The surface this nanobody covers is mostly helical, with a phenylalanine and other greasy side chains set among serines, histidines and charged residues. It belongs to subunit IIA of the PTS lactose/cellobiose transporter from Listeria. Every structure and binding effect described here is computed, and none has been measured.

The target sequence is: MEGTELQSFKIISSAGDASSLFLKAVQHAEKSEFAEAEACIEQANQSLREAHHVQTSLIQEEANGSSKELSLLLIHAQDHLMNAFVYSDLVKSVLNLYKRLDEK

The starting nanobody is: QVQLQESGGGLVQPGGSLRLSCAASGFTIDTGVMGWVRQAPGEGREWVSAINGKEGITYYADSVKGRFTIARDNVKNTLYLLMDSLKSDDTAVYYCARVEINGGMDIDDIDYWGQGTQVTVSS

Here is the predicted structure of the unmutated complex.
């Protein structure tokens, strides 16, 4: 069972990577580079799945009665995770919009 | 190609200090996750310390907190582990390790390893 500090570090790193990759996907879509954009999204989703897996473990441990102290590092990890989820939802809509614009 | 080259290990008395270095090539050290993994005789590998991408957030195992410091020099593309107040329990092979941007951080998922450098703490 990993300590909360390592779990927080993993979330920050993986979710931060996912967010950066989602933003790169948008940059590709702006240039009509849709294959490249989709590749970035797939990589971002892989990083987001890793971050989500760690978050699920934290929730499971709390549900099993493990007391977890809040820390600035854990709060920062939650910020990164939420950002990555928001980007995941928005990036699909942005790509679809650019694809529709190019179909004409 | 990615390469990691450790140096700075050796024999030291309890309470002593060492500085490990890891020269990196084939990537910039402020990407992905860089860190130190150790393996004591007869034991599994464990993360000792890590530092992530451009944000520079650090992790330390409980057993080394307050005694070890991870640092990087982006100009030299080199990762360091400053080890103070060394104890016999710190005796291990220390590996420089790299996790790519979309890689997993469990020990079995680490993308690249250095050759390892032996640290022996003995009176």

Residues are numbered sequentially along each chain, without an antibody numbering scheme. In the starting model, the binder's Val33, Ala50, Asn52, Tyr59 and Met105 gather around the target's Phe9. The nanobody's CDR2 loop also reaches the target's Ser13, His76 and His80, while CDR3 extends to Asp17, Leu21 and Gln46. Each variant is built on and compared with the current lead, the best design up to that point.

The first variant changes isoleucine 51 to tyrosine and asparagine 52 to leucine, both in CDR2, and scores far below the starting design. The binder's Ile51 only grazes the target's Phe9, but Asn52 rests against that ring and hydrogen bonds to the target's Ser13. Leucine cannot make that bond. With no reliable model of the variant complex, and both replacements made together, the blame cannot be divided here. Neither is kept.

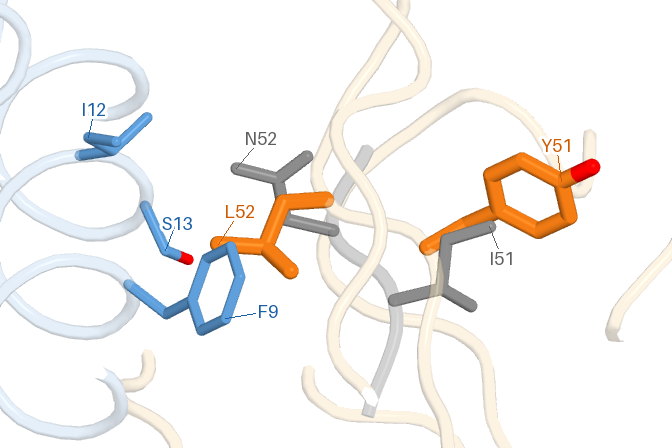
Isoleucine 51 to tyrosine and asparagine 52 to leucine, with old side chains in gray, new ones in orange, and the target's Phe9, Ile12 and Ser13 in blue. Throughout, dashed lines are the polar contacts of just the one model drawn; the text goes by what most predictions agree on, which may be fewer bonds.

Changing glutamate 55 to glutamine, also in CDR2, gives a poorer predicted binder. Glu55 lies against the target's His76 and hydrogen bonds to both His76 and His80. Glutamine has nearly the same shape but no charge, so the histidines may prefer a carboxylate, although the variant's placement is too uncertain to confirm this. The starting design stays.

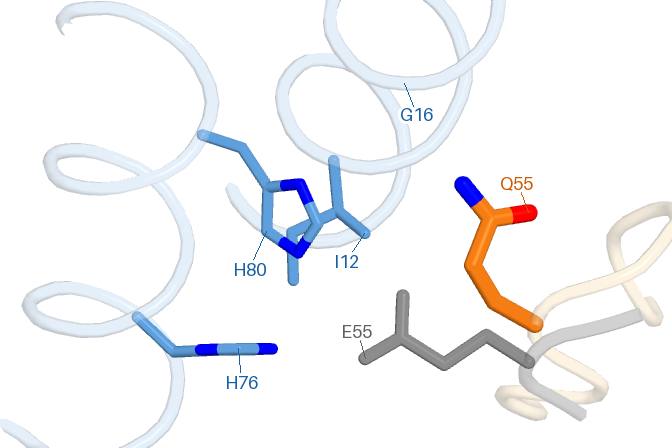
Glutamate 55 to glutamine, near the target's His76 and His80.

Isoleucine 57 to leucine in CDR2, together with glycine 103 to lysine in CDR3, is favored by the calculation. Where Ile57 touches only the target's Ile12, Leu57 also reaches Phe9 and Leu73. Leucine branches farther from the backbone, which may suit this hydrophobic patch. Gly103 has no steady contact, and Lys103 just brushes the target's Ser14 and Glu50. The contacts point toward the leucine, but neither replacement is made alone. Both enter the current lead.

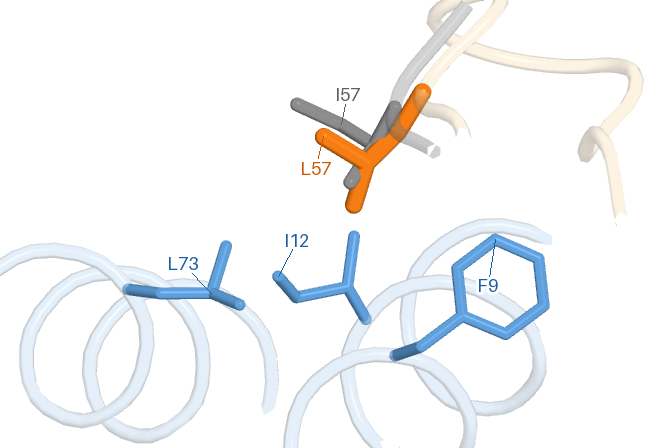
Isoleucine 57 to leucine, with the target's Phe9, Ile12 and Leu73.

With asparagine 102 to glycine in CDR3, predicted affinity increases. Asn102 leans on the target's Gln46 and hydrogen bonds to it, and also makes a backbone hydrogen bond to Ser47. Glycine retains only the backbone bond, so the contacts alone do not explain the gain. Perhaps the loop needs a backbone shape that glycine adopts more easily. Gly102 is carried forward.

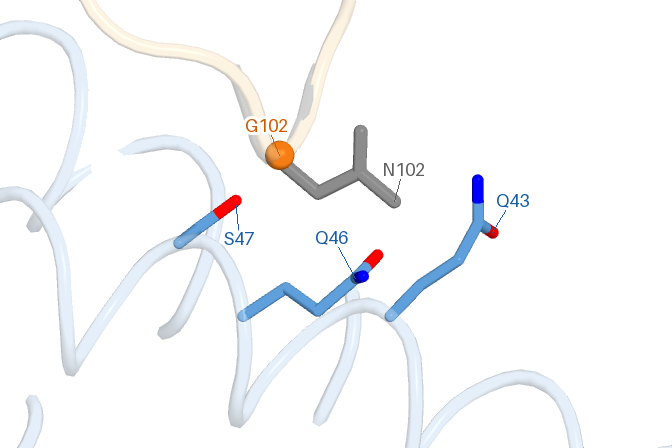
Asparagine 102 to glycine, beside the target's Gln43, Gln46 and Ser47.

Pairing glycine 102 to proline with methionine 105 to phenylalanine is predicted to be very harmful. Pro102 gives up the bond to the target's Ser47 and sits against Ser14 and Asp17. Phe105 keeps methionine's contacts with the target's Phe9 and Lys10 and adds Ser13. Elsewhere, the binder's Glu55 gains packing against His76, but its Ile101 leaves Asp17 and its Asp106 loses a salt bridge to Lys10. CDR3 seems to shift, through either replacement or both, and the pair is dropped.

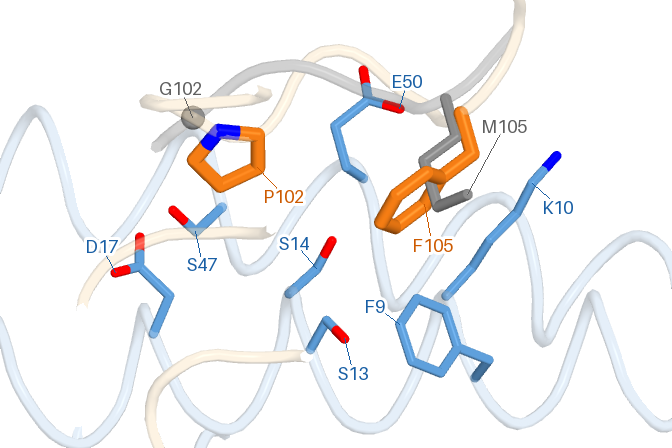
Glycine 102 to proline and methionine 105 to phenylalanine, with target residues including Phe9, Lys10, Asp17 and Ser47.

On its own, asparagine 52 to leucine scores far below the current lead. The calculation finds no convincing bound arrangement. Leucine is close to asparagine in size, but lacks the amide that bonds to the target's Ser13 while lying against Phe9. Losing that polar group is a plausible cause, and the damage evidently needs no accompanying change at position 51.

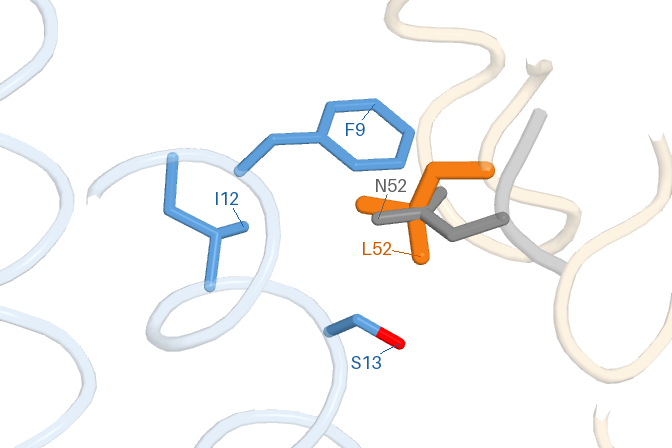
Asparagine 52 to leucine, next to the target's Phe9, Ile12 and Ser13.

Predicted affinity decreases sharply when CDR3 takes isoleucine 101 to arginine. Ile101 rests on the target's Asp17, and Arg101 keeps that contact, adds a salt bridge to it and reaches Leu21. These contacts do not account for the loss. The cost of ordering a long side chain and stripping water from its charge may outweigh the new pairing. Ile101 stays.

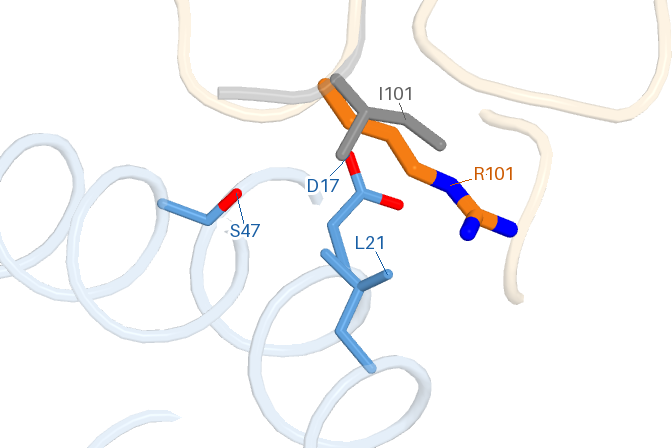
Isoleucine 101 to arginine, with the target's Asp17, Leu21 and Ser47.

A variant carrying alanine 50 to valine in CDR2 and glycine 104 to glutamate in CDR3 is strongly disfavored. Valine touches the target's Phe9 as alanine does, though its extra bulk could crowd the ring. Gly104 has only glancing contact with the target's Glu50, whereas Glu104 presses against it, bringing negative charges together. Crowding, repulsion or both could be responsible, and neither replacement is retained.

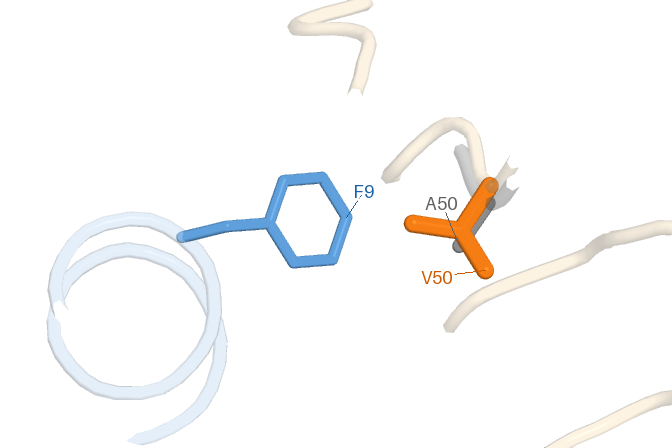
Alanine 50 to valine, beside the target's Phe9.

Tyrosine 59 to arginine, in CDR2, makes a much poorer predicted binder. Tyr59 lies across the target's Glu5, Leu6 and Phe9. Arginine could in principle pair with Glu5, but no dependable complex emerges. A flexible, charged chain is probably a poor substitute for the broad ring covering these residues.

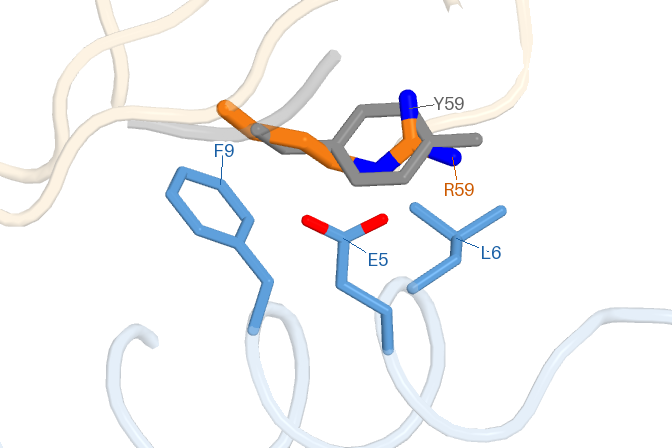
Tyrosine 59 to arginine, near the target's Glu5, Leu6 and Phe9.

In the same loop, lysine 54 to arginine is predicted to be harmless, with no clear benefit. Lys54 hydrogen bonds to the target's Ser20. Arginine preserves that bond, settles against Gly16 and bonds to its backbone. The added contacts bring no evident advantage over another long, positive side chain, so the current lead is unchanged.

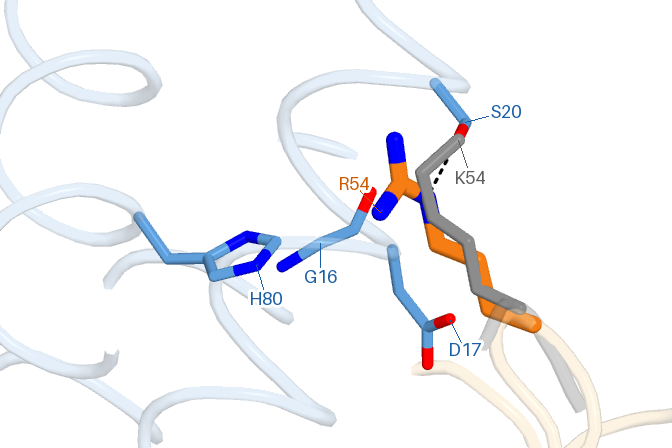
Lysine 54 to arginine, with the target's Gly16, Asp17 and Ser20.

Combining tyrosine 59 to glutamine with glycine 102 to tyrosine puts the variant far below the current lead. One replacement removes the ring that covers the target's Glu5, Leu6 and Phe9. The other adds a large ring where the binder's backbone bonds to the target's Ser47. Either could be costly, and without a trustworthy structure the new contacts are unknown.

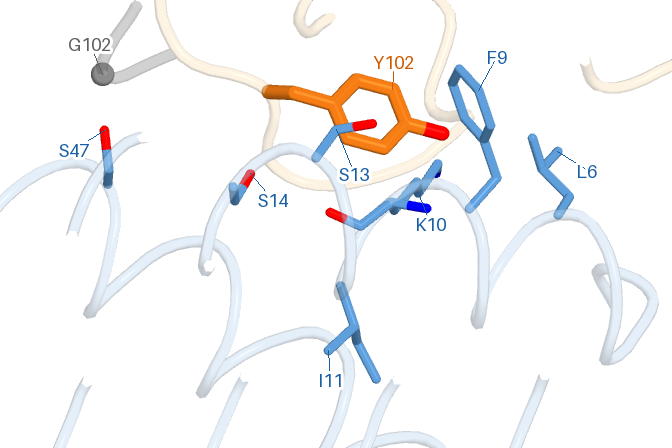
Glycine 102 to tyrosine, with the variant laid onto the earlier design's pose near target residues including Lys10, Ser14 and Ser47.

The calculation strongly disfavors asparagine 52 to methionine. It cannot place this variant on the target with confidence. Methionine is more flexible than leucine, yet it likewise lacks the amide that bonds to the target's Ser13. Together, these variants suggest that the position needs a compact polar group even though it borders the target's Phe9.

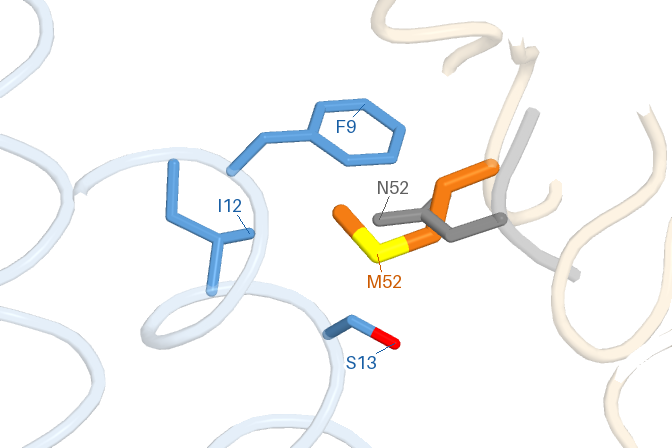
Asparagine 52 to methionine, alongside the target's Phe9, Ile12 and Ser13.

Switching lysine 103 to glutamine leaves predicted affinity about the same. Both side chains only skim the target's Ser14 and Glu50, so the positive charge appears to contribute little. That fits the idea that Leu57 drives the earlier paired gain, without proving it. Lys103 remains.

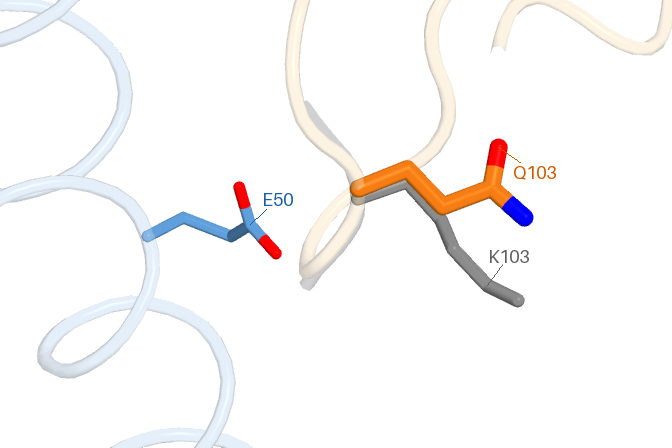
Lysine 103 to glutamine, near the target's Glu50.

Isoleucine 51 to valine scores roughly level with the current lead. Either residue makes only marginal contact with the target's Phe9, and trimming one carbon from a branched hydrophobic side chain seems to matter little here. The replacement is not adopted.

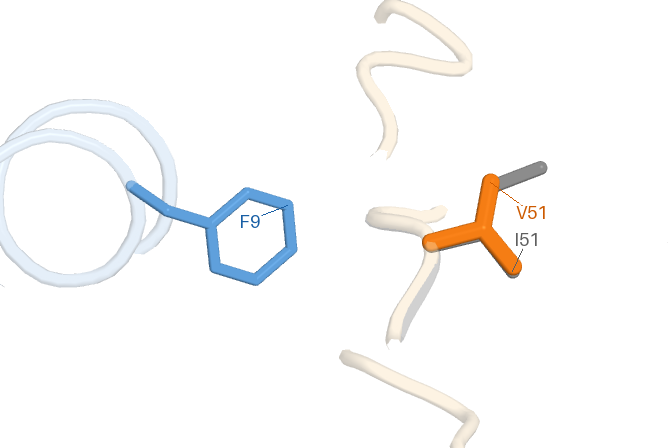
Isoleucine 51 to valine, with the target's Phe9.

Glycine 102 to threonine brings a large decrease in predicted affinity. The backbone hydrogen bond to the target's Ser47 disappears, leaving faint contacts with Gln43, Gln46 and Ser47. Threonine branches right next to the backbone and resists some conformations that are open to glycine and, to a lesser degree, asparagine. A need for such a conformation would also fit the proline and tyrosine variants, though each carries another replacement. Gly102 stays.

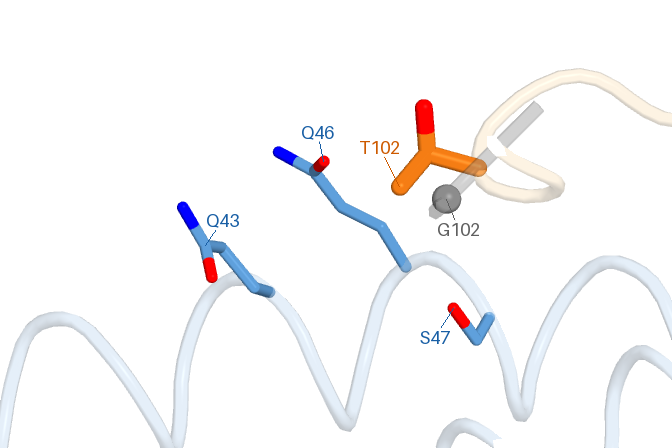
Glycine 102 to threonine, beside the target's Gln43, Gln46 and Ser47.

Lysine 54 to asparagine is predicted to be helpful. In place of lysine's bond to the target's Ser20, Asn54 hydrogen bonds to Asp17 and the backbone of Ser13, and tucks against Gly16. Glycine leaves the helix backbone accessible, and a short amide may exploit that opening with less loss of freedom than lysine or arginine. This variant becomes the current lead.

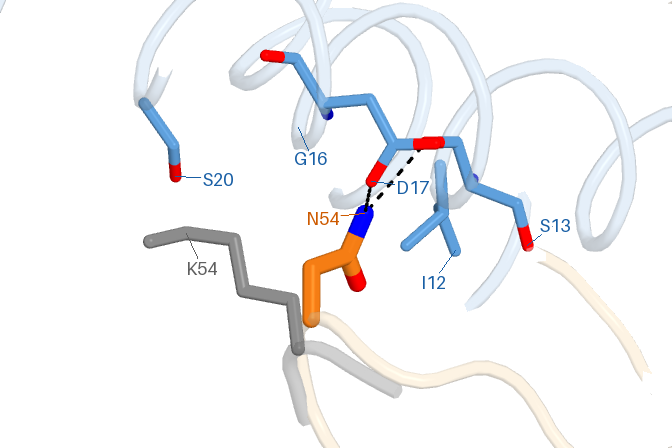
Lysine 54 to asparagine, with the target's Ser13, Gly16, Asp17 and Ser20.

Changing tyrosine 59 to methionine yields a far poorer predicted binder. Met59 still touches the target's Leu6 and Phe9 but loses tyrosine's contact with Glu5. Hydrophobicity alone seems insufficient, and, as the arginine and glutamine variants also suggest, the breadth and rigidity of the ring probably matter. Tyr59 is kept.

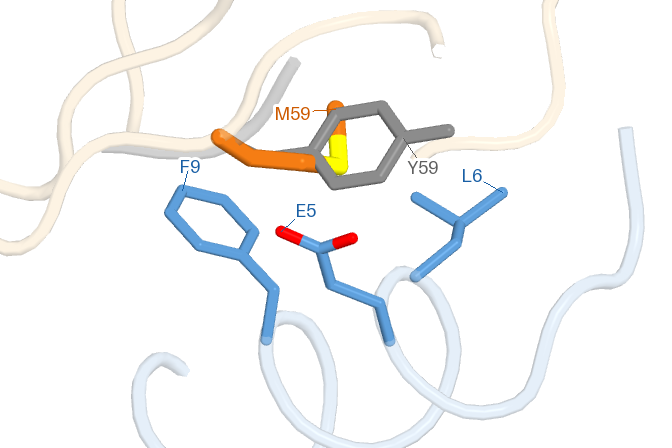
Tyrosine 59 to methionine, next to the target's Glu5, Leu6 and Phe9.

The best design in the series carries lysine 54 to asparagine, isoleucine 57 to leucine, asparagine 102 to glycine and glycine 103 to lysine. It is a far better predicted binder than the starting nanobody, and its interface is modelled with confidence.

Its sequence is: QVQLQESGGGLVQPGGSLRLSCAASGFTIDTGVMGWVRQAPGEGREWVSAINGNEGLTYYADSVKGRFTIARDNVKNTLYLLMDSLKSDDTAVYYCARVEIGKGMDIDDIDYWGQGTQVTVSS

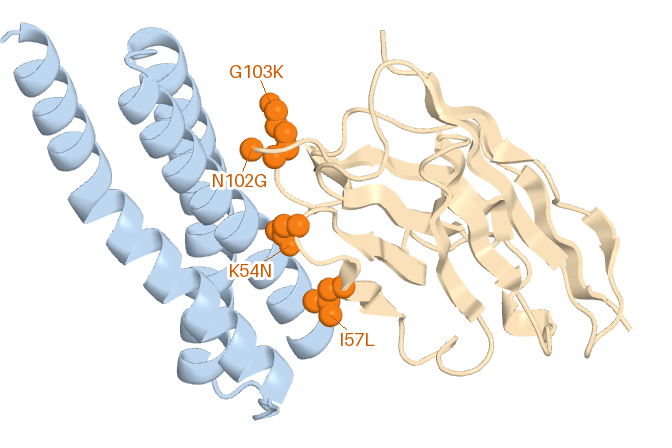
The whole final complex, with the target in pale blue, the binder in pale orange and the side chains that differ from the start as orange spheres.

Against this target, the predictions favor a close fit around Phe9, supplied by the binder's Val33, Ala50, Asn52, Leu57, Tyr59 and Met105. Position 59 does best with its aromatic ring, and leucine at 57 extends the hydrophobic contact across the target's Ile12 and Leu73. Beside this cluster, they favor well-placed polar groups: asparagine at 52 for the target's Ser13, asparagine at 54 for the helix around Gly16 and Asp17, and glutamate at 55 for His76 and His80. Salt bridges from the binder's Lys65 and Asp106 to the target's Glu5 and Lys10, respectively, appear in the model but are untested.

In CDR3, the favored arrangement keeps isoleucine at 101 and glycines at 102 and 104, whose backbones bond to the target's Ser47 and Glu50. Binder positions 51 and 103 tolerate the modest changes tried alone. The predictions argue against hydrophobic replacements at 52, removing the charge at 55 or the ring at 59, arginine at 101, and side chains that restrict the backbone at 102. Extra bulk at 50 or 105 and a negative charge at 104 also deserve caution, though the evidence there comes only from paired replacements.